Target, ATP synthase epsilon chain of Leptospira interrogans: MSANKLKVSVISPEKILYKGEVDSLIVPGSEGFFGILPNHAPLVATLGIGILEIRKGEKLKVLSVEGGFVEIKDNSISILTDHGALKEDIDLEVEKKNLAEAEKLPPSDSKNLFLQKTKTRILVASR

Starting nanobody, numbered sequentially: EVQLVESGGGLVQPGGSLTLSCAASGSTFSINATAWYRQAPGKKRELVAGIFSTGRAAYMDSVKGRFTISRDNAKNSVYLQMNSLRAEDTAVYYCAAIRISEFLSGRLIIYWGQGTLVTVSS

Predicted starting complex, target first:
């Protein structure tokens, strides 16, 4: 049978982060990473902070996702995110500086969240 | 083209409730999802809740159990029932309609409302 494809849209408040037909995704679910292959059962899930991996043939594309939702239906994947970034949109030196400054702050939930987001962006930019 | 108008914002005490509405007009075919975002002073706009064309709803952890999103297709409206409000819920709330247009080669289009202010203060 012909290989099925996923139609993927990744959306932030400012722009489309990714759109295309792809073979598979790995998404950073709020309770852990999970994979999406064609013919996945319908699902709505909350996303946490992490790396979204998109596979199209031999190519692997990564981007950061910082909270959001994913809906899966009929091989259509819609991801709505608070914020996300492609490698080319990330200034690695700025993110490293921001990380260093934030680590000096007193412990708090907001600090932890900021560090997690910044570390994720650094990982995306380093790949 | 789609036009969105939010309403229902206001001043409320902690623990109180408000219902926000987002009325859509214009060409509303192919709307794939409607979402509520909010922007508190000095902060980035953040996602709150969304409802997909399937009727399935999703919520960010910060509002789960307190907020409910619903849709009335006959009125082209989406509602956000906000209960047990807290000071950190103070923000301008925006609705966004998300369309994937097959006529524009699957181009994504996001329509924003003007925002409605919610202030939670004792």

The site lay mostly on target strands, with hydrophobic Ile11, Ile16, Phe69 and Leu80 alongside charged Lys19 and Glu71. The binder's CDR2 covered target Phe69 and Glu71, its CDR3 reached target Ile11, Ile16 and Lys19, and its framework added packing. All structures and binding effects here were inferred by computation, not measured.

Trial 1 changed phenylalanine 52 to arginine and alanine 58 to tyrosine, both in CDR2. Predicted affinity fell sharply relative to the starting design, the initial reference. Both original residues had rested against target Phe69, and the variant could not be placed reliably. Buried charge or crowding could have been responsible.

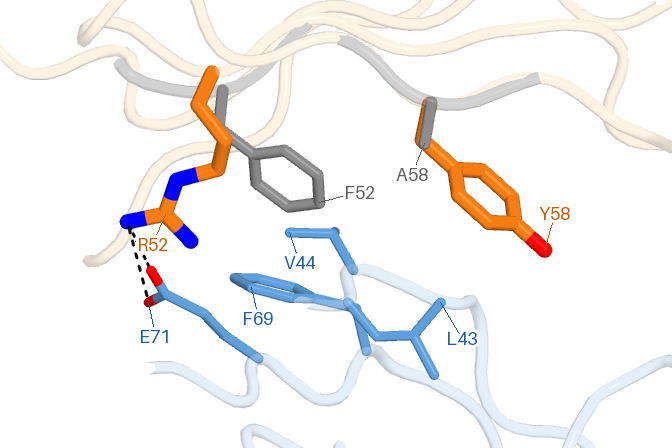
Phenylalanine 52 to arginine and alanine 58 to tyrosine, old side chains (gray) overlaid on new (orange), near target Phe69 and Glu71 (blue). In every panel, a dashed line is a polar contact in that particular model; some don't hold up in repeat predictions, and the text doesn't count them.

Trial 2 changed phenylalanine 52 to tyrosine, probably making a weaker binder than the reference. No dependable binding arrangement emerged. The added hydroxyl may have fitted poorly where the ring had met target Phe69 and Glu71.

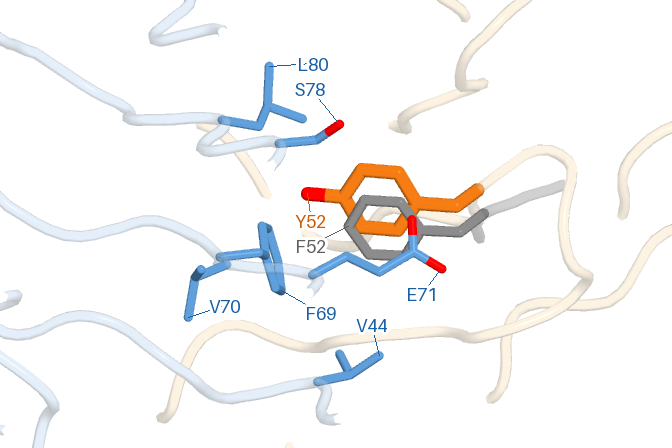
Phenylalanine 52 to tyrosine, near target Phe69, Glu71 and Leu80.

In trial 3, with alanine 58 to serine and CDR3 glycine 106 to aspartate, the binder was expected to bind much as before. Ser58 stayed against target Phe69 and hydrogen-bonded to target Thr46, while Asp106 made a backbone hydrogen bond with target Lys19. Binder Glu102 gained a salt bridge and binder Arg56 lost one, so gains and losses perhaps cancelled. Neither change was kept.

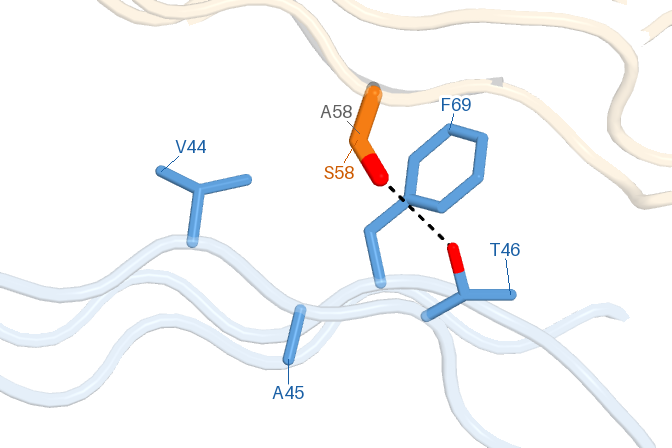
Alanine 58 to serine, beside target Thr46 and Phe69.

With phenylalanine 52 to lysine and arginine 56 to tryptophan in trial 4, modelled engagement was far worse than the reference's. The changes removed the ring on target Phe69 and Arg56's salt bridge to target Glu71. Either loss could have mattered, and there was no trustworthy complex to inspect.

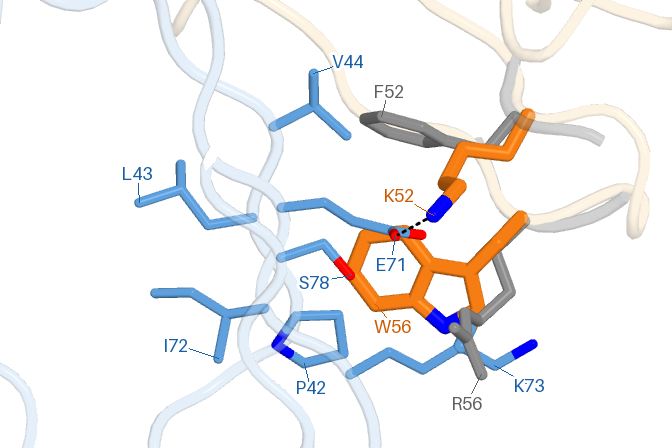
Phenylalanine 52 to lysine and arginine 56 to tryptophan, old binder overlaid, near target Val44 and Glu71.

Trial 5 changed alanine 33 to isoleucine in CDR1. The computed effect on affinity was strongly beneficial, and this became the reference. Alanine had made no lasting contact, whereas isoleucine reached target Leu80. The larger hydrocarbon side chain presumably filled a gap over that hydrophobic residue, shielding it from water.

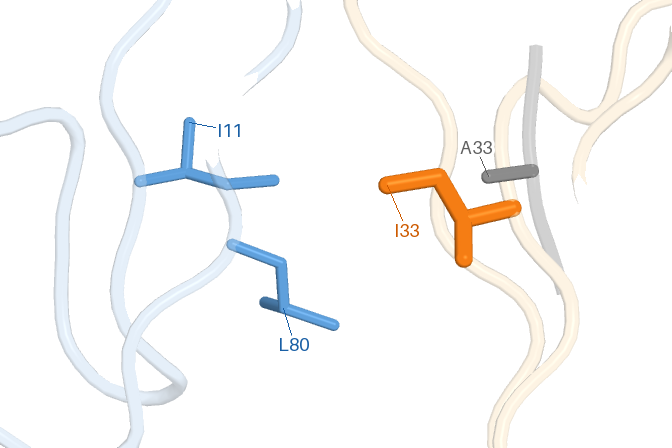
Alanine 33 to isoleucine, with target Ile11 and Leu80.

For trial 6, arginine 107 to proline in CDR3, predicted affinity slipped slightly below the reference. Both residues only grazed the target. Contacts shifted elsewhere, with the framework gaining target His83 and binder Tyr59 losing its backbone hydrogen bond to target Thr46, so proline's rigidity may have altered how the binder sat.

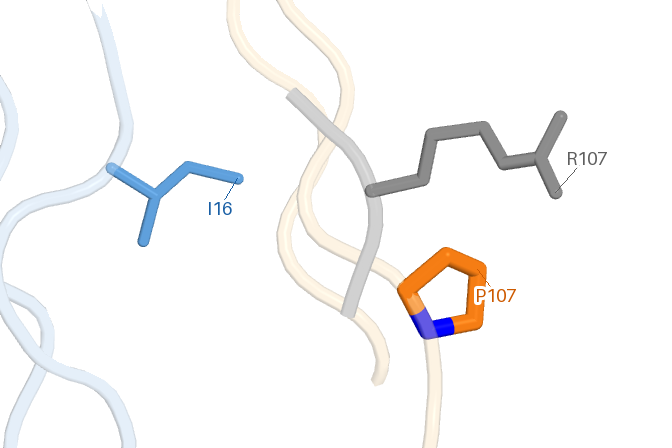
Arginine 107 to proline, near target Ile16.

Carrying isoleucine 100 to alanine in CDR3, the trial 7 variant was probably a much weaker binder than the reference. Ile100 had lain against target Ile11 and Lys19, and alanine held neither. Binder Arg56 also lost its salt bridge. A methyl group seemed too short to cover this patch.

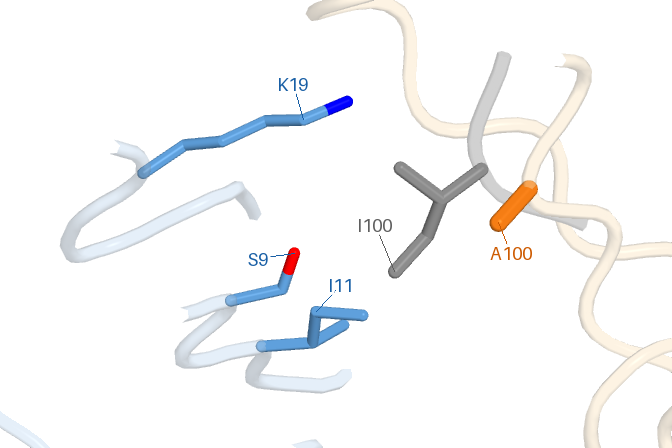
Isoleucine 100 to alanine, with target Ser9, Ile11 and Lys19.

Trial 8 changed threonine 54 to serine, leucine 108 to valine and isoleucine 109 to threonine. The variant was predicted to bind slightly more avidly and became the reference. In CDR2, Ser54 preserved the hydrogen bond to target Glu71. In CDR3, Val108 stayed on target Ile11 and Ile16 while trading target Lys15 for Lys19, and position 109 still had no steady contact. New backbone hydrogen bonds from binder Ser101 and Phe103 to target Lys19 may have helped, but no single change could be credited.

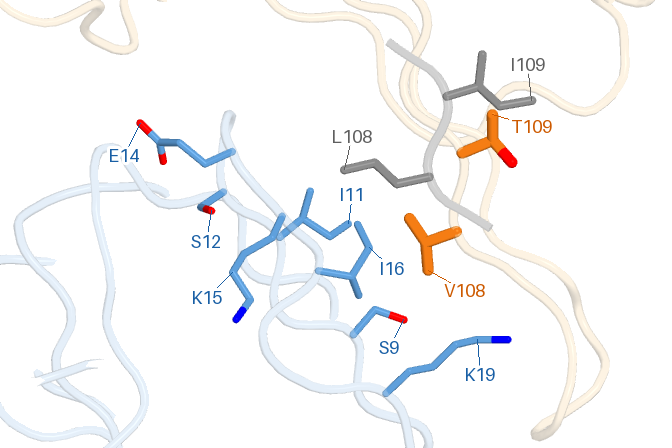
Leucine 108 to valine and isoleucine 109 to threonine, near target Ile11, Ile16 and Lys19.

Trial 9 combined phenylalanine 52 to leucine, glutamate 102 to arginine and glycine 106 to aspartate. Modelled engagement about matched the reference, which was retained. Leu52 preserved packing against target Val44 and Glu71. Asp106 formed salt bridges with target Lys7 and Lys19, but Arg102 brought positive charge near that same Lys7, possibly offsetting them.

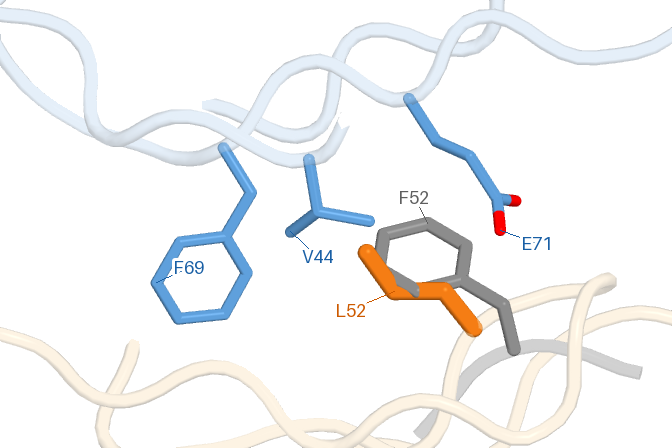
Phenylalanine 52 to leucine, with target Val44, Phe69 and Glu71.

Trial 10 changed valine 108 to tyrosine, and the expected effect on affinity was detrimental. Tyrosine still touched target Ile11 and Ile16 and added hydrogen bonds to the target backbone from Glu14 to Ile16, but left target Lys19. Binder Ile100 and Leu104 also lost contacts, suggesting that accommodating the ring cost more than those bonds returned.

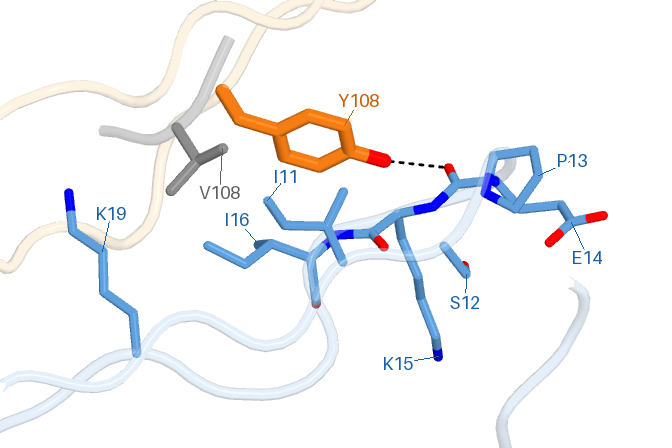
Valine 108 to tyrosine, beside target Ile11, Glu14, Lys15 and Ile16.

For trial 11, leucine 104 to glycine with valine 108 to threonine, computed affinity fell below the reference. Gly104 only brushed target Glu21, where leucine had packed. Thr108 hydrogen-bonded to target Lys19 but set a polar side chain against target Ile11 and Ile16. That mismatch or a floppier CDR3 could have explained the drop.

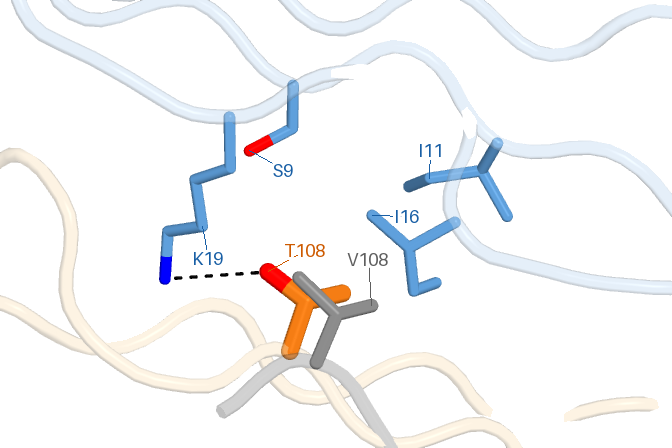
Valine 108 to threonine, near target Ile11, Ile16 and Lys19.

Carrying leucine 104 to asparagine, the trial 12 variant probably bound no differently from the reference and was not adopted. Packing against target Glu21 dwindled to a glancing touch, implying that leucine's contact there contributed little.

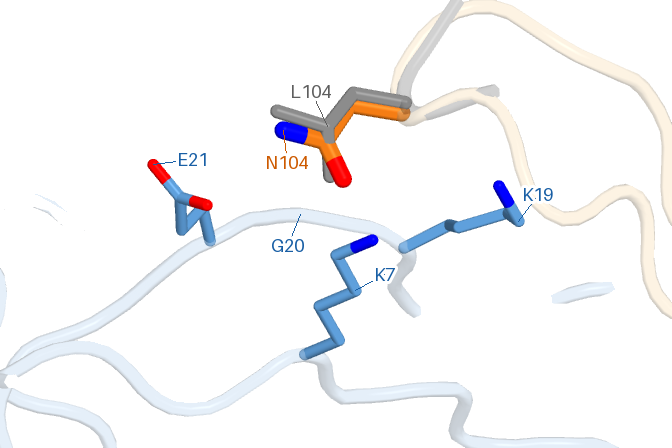
Leucine 104 to asparagine, with target Lys7, Lys19 and Glu21.

With phenylalanine 52 to leucine alone, in trial 13, the binder was expected to bind as before, and the reference stood. Leucine met target Val44 and Glu71 as phenylalanine had, so this position apparently needed a nonpolar side chain but not necessarily a ring.

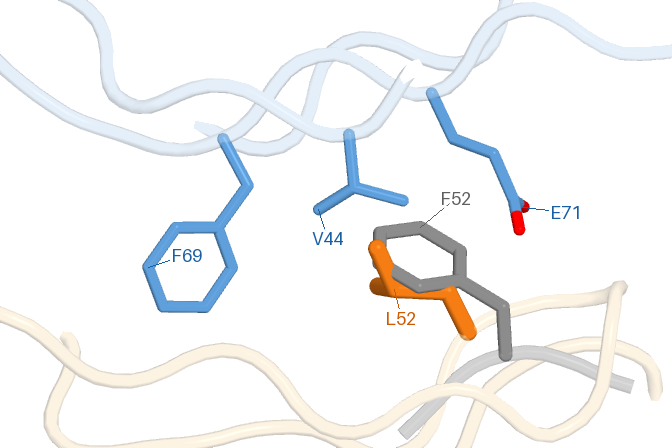
Phenylalanine 52 to leucine, near target Val44, Phe69 and Glu71.

Trial 14 changed serine 54 to asparagine, isoleucine 100 to tyrosine and valine 108 to tryptophan. Predicted engagement was far poorer than the reference's, and the binding geometry was uncertain. Ile100 and Val108 had shared target Ile11, where two large rings may not have fitted. Losing the Ser54 hydroxyl at target Glu71 could also have contributed.

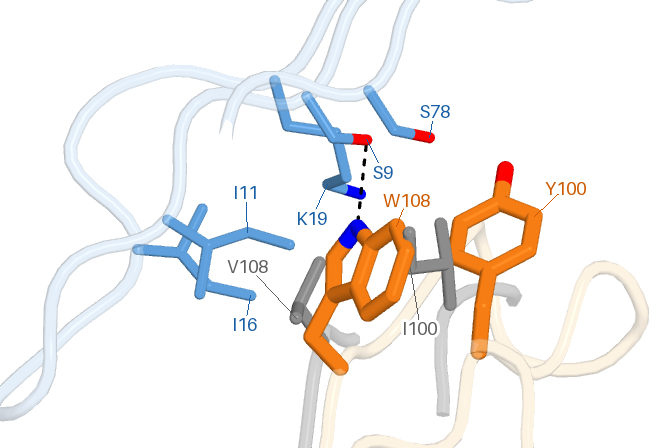
Isoleucine 100 to tyrosine and valine 108 to tryptophan, near target Ser9, Ile11 and Ile16.

Trial 15 changed leucine 104 to proline and valine 108 to isoleucine. The modelled effect on affinity was slightly beneficial, and both were kept. Pro104 maintained contact with target Glu21, while Ile108 added target Ser9 to valine's partners, although binder Ile100 lost target Ser9 and Ile11. A stiffer loop, fuller packing at 108, or both may have helped.

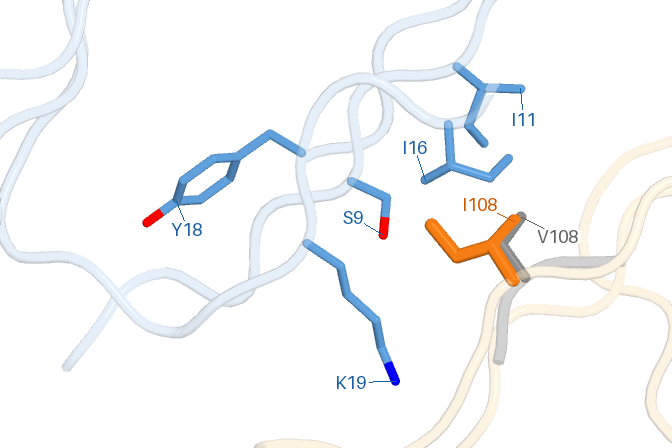
Valine 108 to isoleucine, with target Ser9, Ile11, Ile16 and Lys19.

That variant was the best overall, carrying Ile33, Ser54, Pro104, Ile108 and Thr109, and was predicted to bind far better than the start.

Final nanobody: EVQLVESGGGLVQPGGSLTLSCAASGSTFSINITAWYRQAPGKKRELVAGIFSSGRAAYMDSVKGRFTISRDNAKNSVYLQMNSLRAEDTAVYYCAAIRISEFPSGRITIYWGQGTLVTVSS

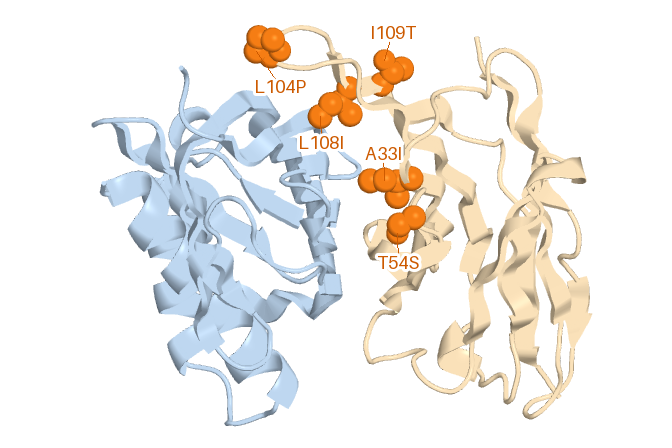
The final complex, target pale blue and binder pale orange, with changed side chains as orange spheres.

The predictions favored aliphatic side chains over the target's hydrophobic strands: above all binder Ile33 on target Leu80, with isoleucine or valine at binder 108 on target Ile11 and Ile16. Binder Ile100 mattered greatly when shortened, though its contacts later faded. Near target Glu71, they favored phenylalanine or leucine at binder 52 and accepted serine or threonine at 54. Framework Leu47 and Met60 on target Phe69, never varied, and CDR3 backbone hydrogen bonds to target Lys19 also supported the final interface, while binder 104 was more forgiving. They disfavored tyrosine at 52 or 108, alanine at 100, and combinations placing positive charge at 52 or large rings at both 100 and 108. Extra hydrogen bonds and salt bridges did not reliably raise predicted affinity.